Side-chain replacements in a minibinder against ribosomal protein bL21

The binder covers a surface of bL21, a protein of the bacterial large ribosomal subunit, formed by β-strands and an adjoining loop, where aliphatic and aromatic side chains lie among polar and charged ones. The starting design, a 65-residue minibinder, meets it with an N-terminal loop and two helices. All structures and effects on binding described here are computed predictions, not laboratory measurements.

Target sequence: MYAIIETGGKQIKVTEGQEIYVEKIAAEANDSVTFDKVLFVGGDDVKVGAPYVDGASVTAKVEKQGRQKKITVIKFKPKKNYHRKQGHRQPYTKLVVEKINA

Starting binder sequence: SPYDIDMAAILLEIFESVAKKTGSKKKALEEPEIAFKSMEKNLSEEERRKGREELKKLREKAKNQ

A model of the two together, with the target as the first chain:
Amino acid sequence: MYAIIETGGKQIKVTEGQEIYVEKIAAEANDSVTFDKVLFVGGDDVKVGAPYVDGASVTAKVEKQGRQKKITVIKFKPKKNYHRKQGHRQPYTKLVVEKINA
Amino acid sequence: SPYDIDMAAILLEIFESVAKKTGSKKKALEEPEIAFKSMEKNLSEEERRKGREELKKLREKAKNQ
Repeated sequence: MYAIIETGGKQIKVTEGQEIYVEKIAAEANDSVTFDKVLFVGGDDVKVGAPYVDGASVTAKVEKQGRQKKITVIKFKPKKNYHRKQGHRQPYTKLVVEKINA
Repeated sequence: SPYDIDMAAILLEIFESVAKKTGSKKKALEEPEIAFKSMEKNLSEEERRKGREELKKLREKAKNQ
């Protein structure tokens, strides 16, 4: 059984016990977070949201708060002066999915 | 990747699951269309295109040909 949830304007496929990275949520390590925007539940018993599956939720435990690695991007094109450097580190929350309540 | 939603695979999964449970290809078409409508605003254009293509394929399957 898996679910697709919506958080931070993104859609994420989750299974119980999975480690996931989401847009930063204000929470402390070991806090429980509940996602009630469940778009779809897949596997043996399919449930389709319109747009959300009524009464469905996903519970997850906060493992840590962090930031993505700095990314430097160099593009090689016929324009010999073309290159781009990205120094941004996007904040994230690492979670472990505890339960899909469907 | 859990962040790369395979819309075509999801639509097919819904179709097959509903067809198996109900024995109705008509109902099996309705659920994928609902799912695509609810999810499409957060999809890339490539994922929307793949979803539309999969729906076309499923409509052909449902014609019992």

Each trial modifies the running best, initially the starting design, and is compared with it. Replacements are carried forward only where stated. Residues belong to the binder unless identified as the target's.

1. The combination p.Tyr3Phe/p.Ile5Met/p.Ala35Arg/p.Asn42Met ranks worse. In the starting loop, Tyr3 lies against target Ile12 and Tyr21 and hydrogen-bonds to the latter's backbone, while Ile5 meets target Ile4 and Gln11. In helix 2, Ala35 grazes target Val48 and Asn42 hydrogen-bonds to target Glu6. Removing the polar groups at positions 3 and 42 may contribute, but the variant cannot be placed reliably, so its contacts are unknown.

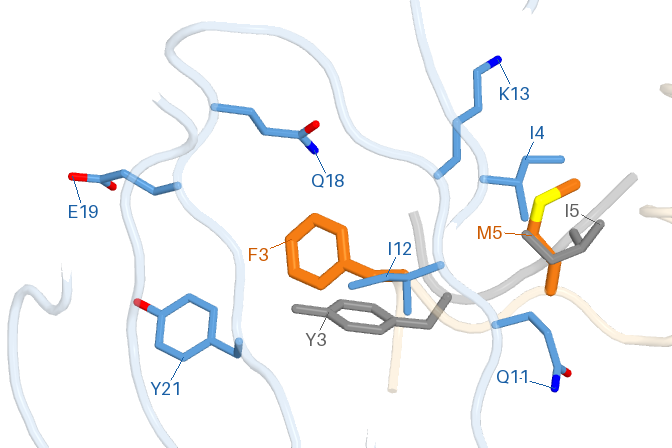
Close-up of p.Tyr3Phe/p.Ile5Met, with old side chains gray, new ones orange and target residues, including Ile4, Ile12 and Tyr21, blue. These views use one predicted model apiece and draw its polar contacts as dashes; some don't hold up in repeat predictions, and the text doesn't count them.

2. With p.Ile10Trp, predicted binding is far weaker. Ile10, in helix 1, rests on the hydrophobic target residues Ile4 and Phe40. No dependable binding geometry emerges for the variant; the indole ring is plausibly too large for the space that isoleucine occupies.

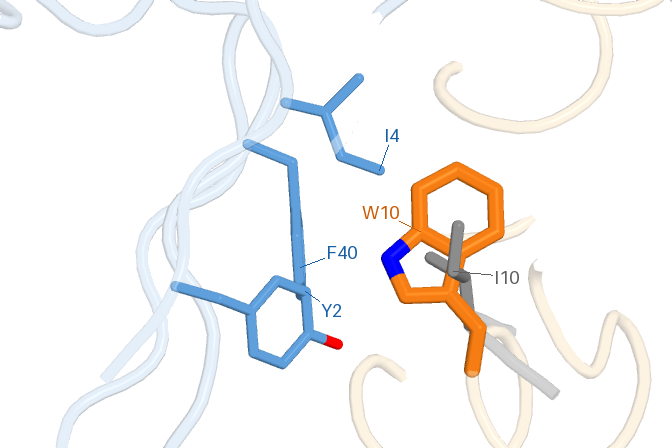
The p.Ile10Trp site beside target Tyr2, Ile4 and Phe40.

3. The replacement p.Tyr3Gln ranks far better and is carried forward. Gln3 keeps a hydrogen bond to the backbone of target Tyr21, lies against target Ile20 and pairs its own backbone with that of target Lys13. Ile5 also gains contact with target Ile12 and Lys13. A slimmer, flexible side chain may let the loop settle along the target strand, apparently outweighing the departure of Met39 from target Ile4 and Leu39 and the lost bond between Asn42 and target Glu6.

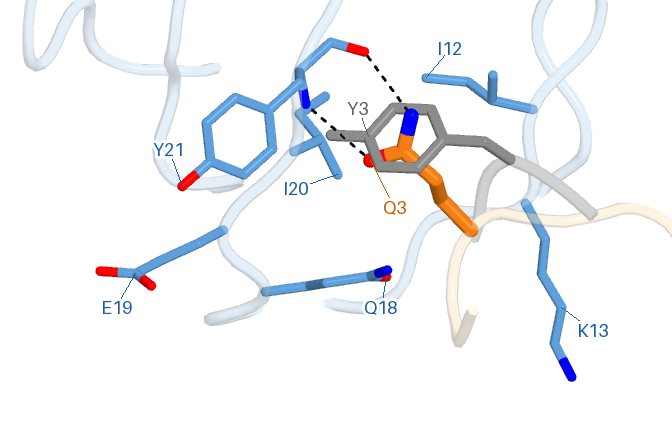
View of p.Tyr3Gln with target Lys13, Ile20 and Tyr21, the old binder superposed on the new pose.

4. The variant p.Gln3Tyr/p.Ile5Tyr/p.Ile34Tyr scores far below the running best. It reverses the preceding gain and adds rings at position 5, which fits against target Ile4 and Gln11 to Lys13, and at position 34 in helix 2, which skims target Gly49 and Ala50. The reversal probably contributes, although the complex is too uncertain to show how.

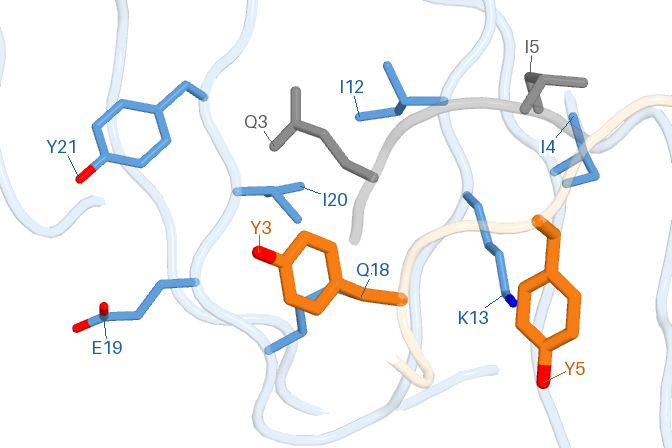
View of p.Gln3Tyr/p.Ile5Tyr, superposed on the earlier pose, with target Ile4, Lys13 and Ile20.

5. Predicted binding is much weaker for p.Gln3Arg/p.Glu13Leu/p.Lys21Leu/p.Glu31Gln. Glu13, in helix 1, hydrogen-bonds to target Tyr2 and the backbone of target Gly43, which a leucine side chain cannot do. Position 3 also acquires a charge, whereas Lys21 and Glu31 have only marginal contacts to lose. Without a reliable structure, the cause remains unassigned.

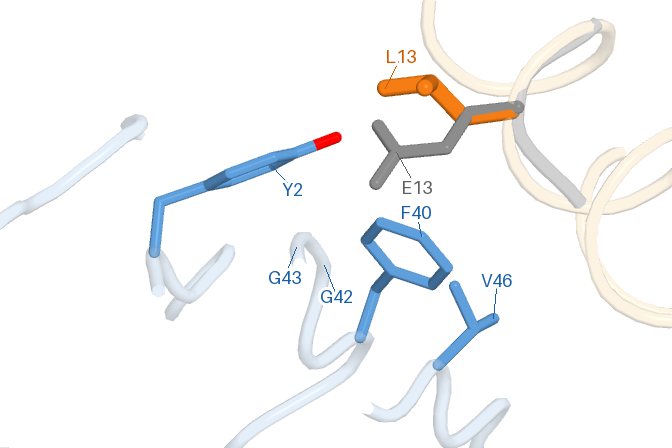
The p.Glu13Leu site, superposed on the earlier pose, near target Tyr2, Gly43 and Val46.

6. On its own, p.Gln3Asn is predicted to be strongly deleterious. Asn3 touches target Ile12 and Ile20 and still bonds to the backbone of target Tyr21, but the main-chain pairing with target Lys13 disappears. The helices also lose packing against target Val46, Val48 and Pro51. An amide shorter by one methylene may be unable to reach its partner without pulling the loop out of position.

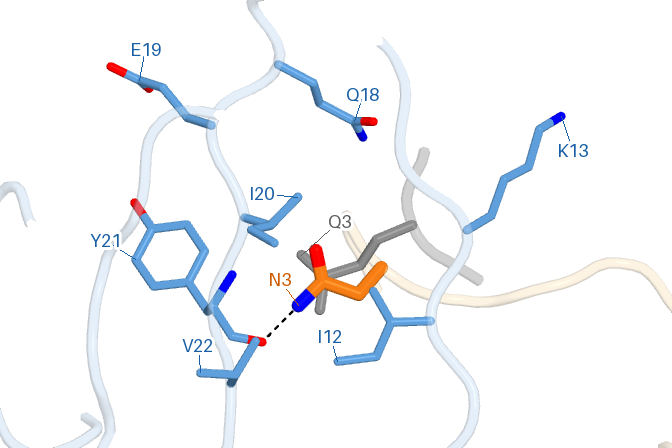
The p.Gln3Asn site among target Ile12, Lys13, Ile20 and Tyr21.

7. The set p.Glu13Ala/p.Ile14Phe/p.Glu31His/p.Ile34Met ranks far worse. Alanine removes the hydrogen-bonding carboxylate of Glu13, and phenylalanine adds bulk where Ile14, in helix 1, sits against target Phe40 and Val48. Either could be costly, as could the changes at the lightly engaged positions 31 and 34; the variant has no trustworthy placement.

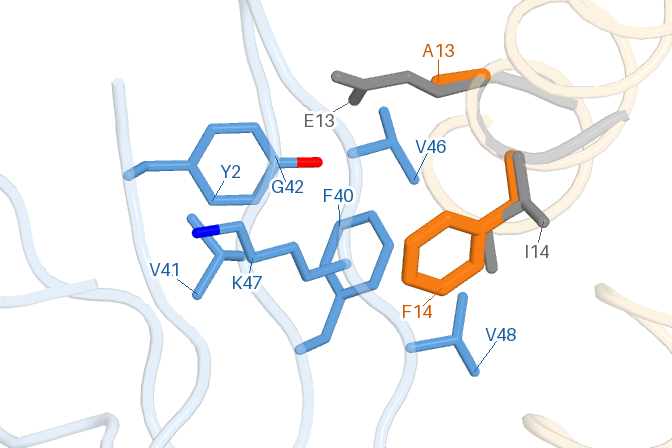
View of p.Glu13Ala/p.Ile14Phe, superposed on the earlier pose, with target Tyr2, Phe40 and Val48.

8. With p.Ser17Ala/p.Met39Leu/p.Leu43Ser, the design scores below the running best. In helix 1, Ala17 adds target Phe40 to serine's contact with target Val46. Leu39, however, loses the packing and hydrogen bond that Met39 makes with target Gln11, and Ser43, in the following loop, gives up a faint contact with the same residue. The binder shifts, and new contacts at its N-terminal loop seem not to offset these losses and the separation of Ile10 from target Phe40.

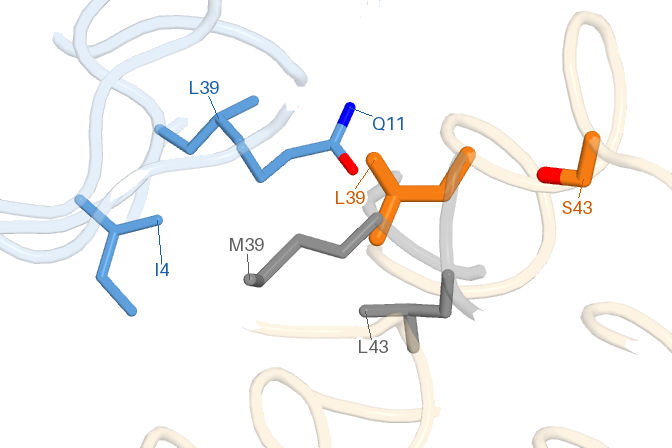
View of p.Met39Leu/p.Leu43Ser with target Ile4, Gln11 and Leu39.

9. The combination p.Gln3Asn/p.Ile5Leu/p.Ser17Gly/p.Ile34Lys gives far weaker predicted binding. Its arrangement on the target is unresolved. Asn3 is strongly deleterious alone in trial 6 and could account for the result, so little can be inferred about Leu5, Gly17 or Lys34.

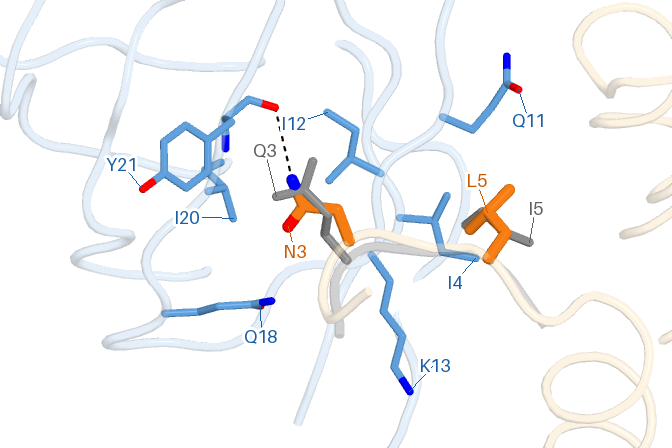
View of p.Gln3Asn/p.Ile5Leu with target Ile4, Gln11, Lys13 and Ile20.

10. The variant p.Gln3Ser/p.Glu13Asp/p.Glu31Asp ranks much worse. Each replacement keeps a polar side chain but shortens it. No reliable complex is obtained, but reach may matter, both at position 3 toward target Tyr21 and at position 13 toward target Tyr2 and Gly43.

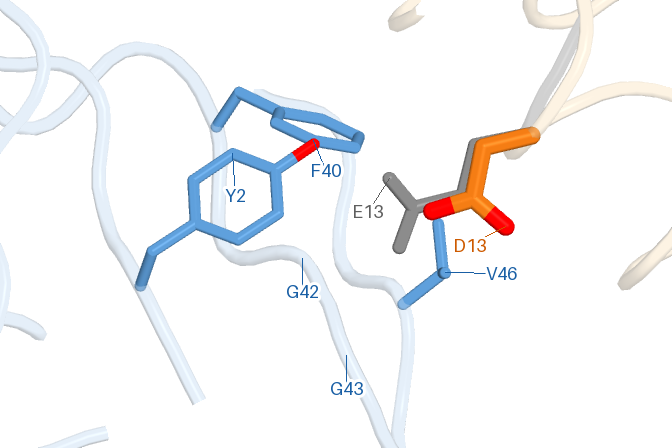
The p.Glu13Asp site, superposed on the earlier pose, near target Tyr2, Phe40 and Gly43.

11. Together, p.Pro2Ile/p.Ile5Val/p.Glu31Lys are predicted to be strongly deleterious. Ile2 engages target Val22 and Gln68, and Lys31 lies on target Val48, where both predecessors make only slight contacts. The smaller Val5, however, keeps only target Gln11 among the partners of Ile5. Gln3 loses its pairing with target Lys13, Ile10 leaves target Phe40 and Glu13 releases target Gly43, suggesting that peripheral gains do not repay central losses.

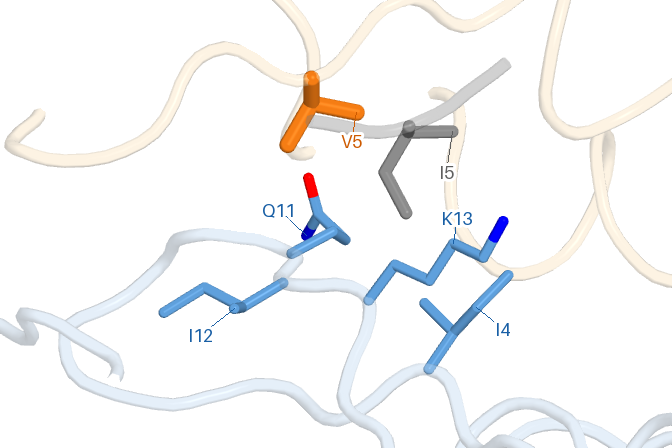
The p.Ile5Val site beside target Ile4, Gln11, Ile12 and Lys13.

12. The set p.Gln3Asp/p.Ile10Ala/p.Glu13Tyr/p.Glu31His scores far below the running best. It shortens and charges position 3, trims the side chain covering target Ile4 and Phe40, and exchanges the carboxylate facing target Tyr2 for a ring. The modelled geometry is too doubtful to separate these effects from that of His31.

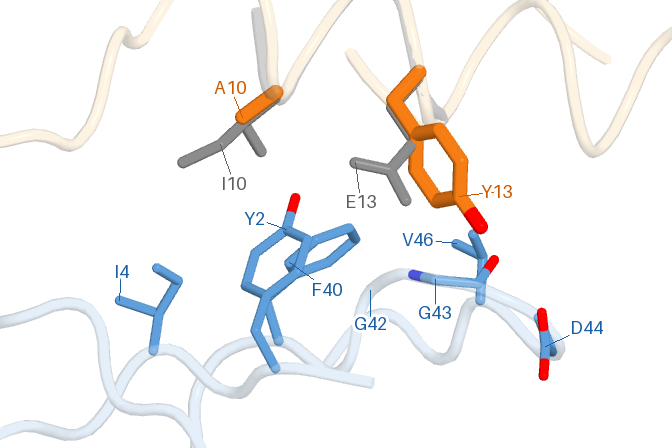
View of p.Ile10Ala/p.Glu13Tyr, superposed on the earlier pose, with target Tyr2, Ile4 and Phe40.

13. For p.Ile5Leu/p.Asn42Arg/p.Glu60Arg, predicted binding is stronger, and all three are carried forward. Whereas Asn42 merely rests on target Gln11, the longer, cationic Arg42 forms a salt bridge with target Glu6 and a hydrogen bond with target Tyr52. Leu5 stays on target Ile4 and pairs its backbone with that of target Gln11. As the binder shifts, Ile10 moves from target Ile4 and Phe40 to target Gln11, and Glu13 trades its bond to target Gly43 for a salt bridge with target Lys13. Position 60, in helix 3, makes no lasting contact before or after. The new polar bonds probably help, but no replacement is tested alone.

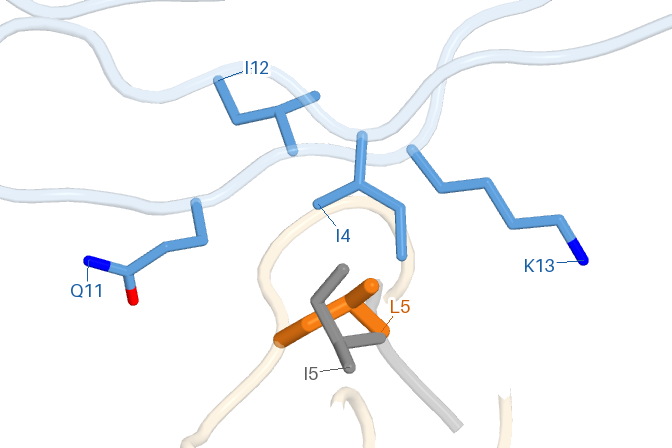
The p.Ile5Leu site beside target Ile4, Gln11, Ile12 and Lys13.

14. The replacement p.Ser17Gly ranks far worse. Ser17 hydrogen-bonds to target Tyr2 and sits against target Phe40 and Val46, whereas glycine keeps no steady contact. The binder moves, gaining contacts along helix 2 but losing the bonds from Leu5 to target Gln11 and from Glu13 to target Lys13. In this design, serine appears to help hold the binder's orientation.

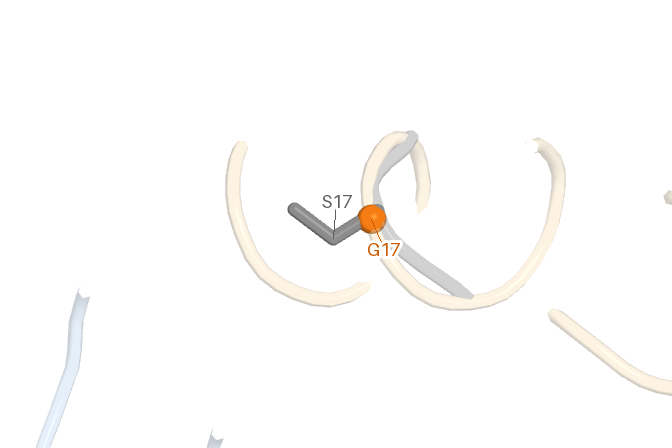
The p.Ser17Gly site, with the old binder superposed on the new pose.

15. Predicted binding is far weaker with p.Asp4Ser/p.Met39Ile/p.Arg42Ala. Alanine cannot replace the bonds from Arg42 to target Glu6 and Tyr52. Met39 lies on target Leu39 and Pro51, while the β-branched Ile39 only brushes the former; position 4 remains marginal. The binder shifts and gives up the Leu5 and Glu13 bonds gained in trial 13, possibly because helix 2 is less firmly anchored.

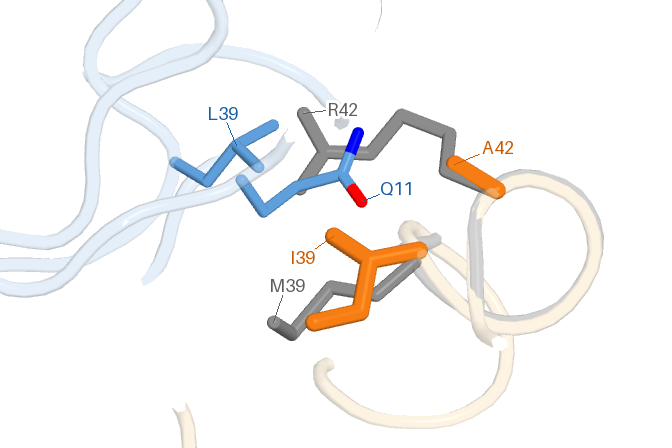
View of p.Met39Ile/p.Arg42Ala with target Gln11 and Leu39, the old binder superposed on the new pose.

16. With p.Leu5Trp, the design scores far below the running best. Trp5 retains leucine's contacts with target Ile4 and Gln11 and also reaches target Lys13. Meanwhile, Glu13 loses its salt bridge to that lysine, and Lys21 loses a hydrogen bond to the backbone of target Asp44. The large ring may thus gain packing at the expense of more valuable polar interactions.

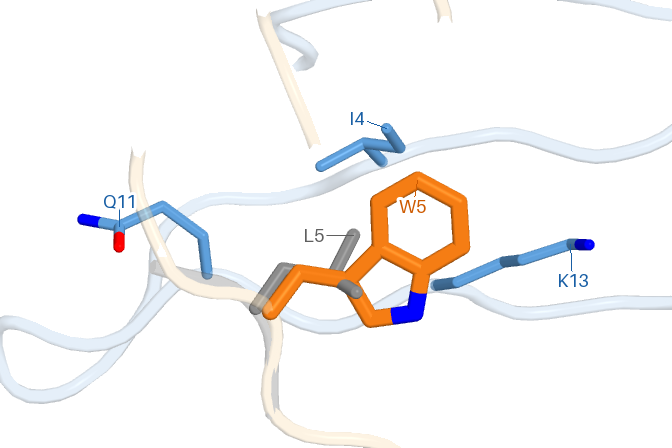
The p.Leu5Trp site beside target Ile4, Gln11 and Lys13.

17. The combination p.Asp4Glu/p.Lys25Tyr/p.Glu31Gln/p.Ala35Met is predicted to be beneficial and becomes the running best. Where Ala35 scarcely reaches the target, Met35 extends over target Leu39, Gly49 and Pro51, a largely nonpolar patch suited to its flexible chain. Glu4 lies against target Lys10, which the shorter aspartate only grazes, and Leu5 gains contact with target Lys13. Position 31 stays on target Val48, and position 25 still has no steady partner. Added packing is a likely explanation, although the individual contributions are not separated.

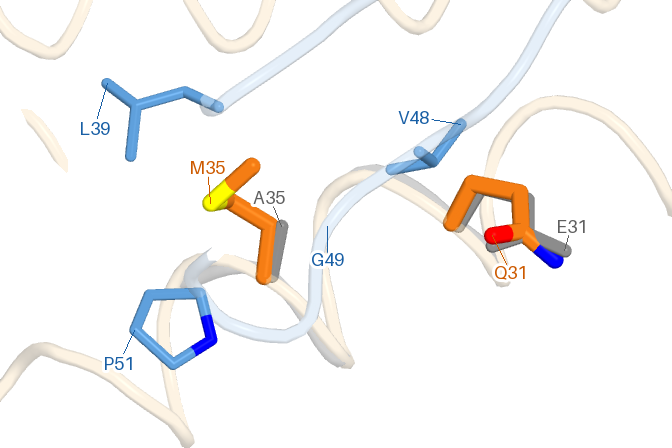
View of p.Glu31Gln/p.Ala35Met with target Leu39, Val48, Gly49 and Pro51.

18. Applied to this design, p.Ser17Gly is predicted to be about neutral and is not carried forward. Glycine again loses the hydrogen bond to target Tyr2 and keeps only faint contact with target Phe40 and Val46. These local contacts do not explain the contrast with trial 14; the replacements from trial 17 may make the interface less dependent on serine.

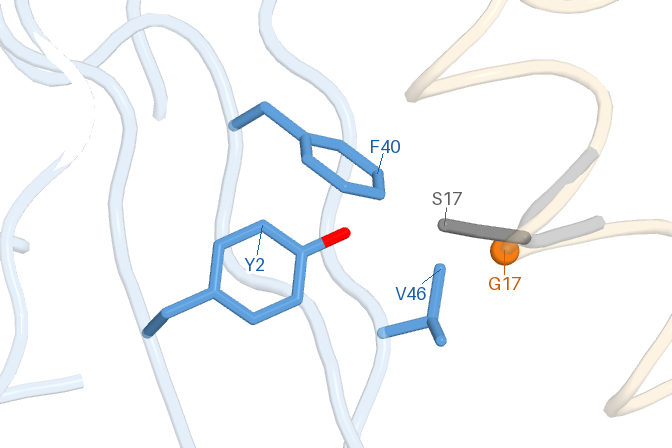
The p.Ser17Gly site with target Tyr2, Phe40 and Val46.

The best design overall is that of trial 17. It carries p.Tyr3Gln/p.Asp4Glu/p.Ile5Leu/p.Lys25Tyr/p.Glu31Gln/p.Ala35Met/p.Asn42Arg/p.Glu60Arg, ranks far better than the starting design and has a confidently predicted interface.

Final binder sequence: SPQELDMAAILLEIFESVAKKTGSYKKALEQPEIMFKSMEKRLSEEERRKGREELKKLRRKAKNQ

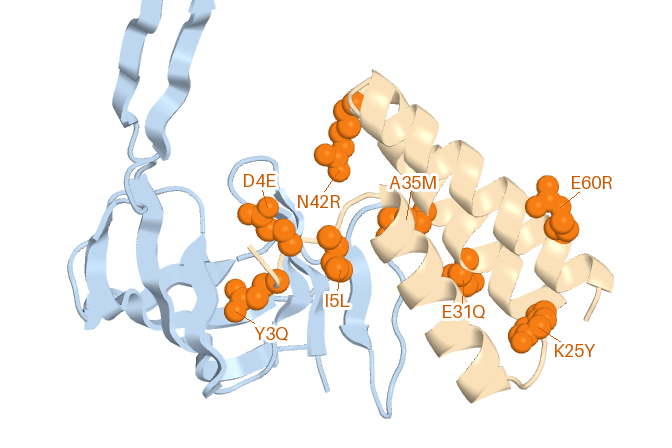
The whole final complex, with the target pale blue, the binder pale orange and side chains that differ from the start as orange spheres.

Against this target, the predictions favor a binder loop that pairs its backbone with target Gln11 and Lys13. Glutamine at position 3 has the clearest support, ranking far above both tyrosine and asparagine. Position 5 suits a medium-sized aliphatic residue against target Ile4. In helix 1, the favored design presents Glu13 to target Tyr2 and Lys13, hydrophobic Ile14 to target Phe40 and Val48, and a small Ser17 whose importance depends on the rest of the sequence. In helix 2, it has methionines at positions 35 and 39 over target Leu39 and Pro51, and Arg42 reaching target Glu6 and Tyr52. The evidence for positions 13, 14, 35, 39 and 42 comes only from combined replacements. The predictions disfavor tryptophan at position 5 or 10, and combinations that shorten or remove the polar side chains at positions 3, 13 and 42.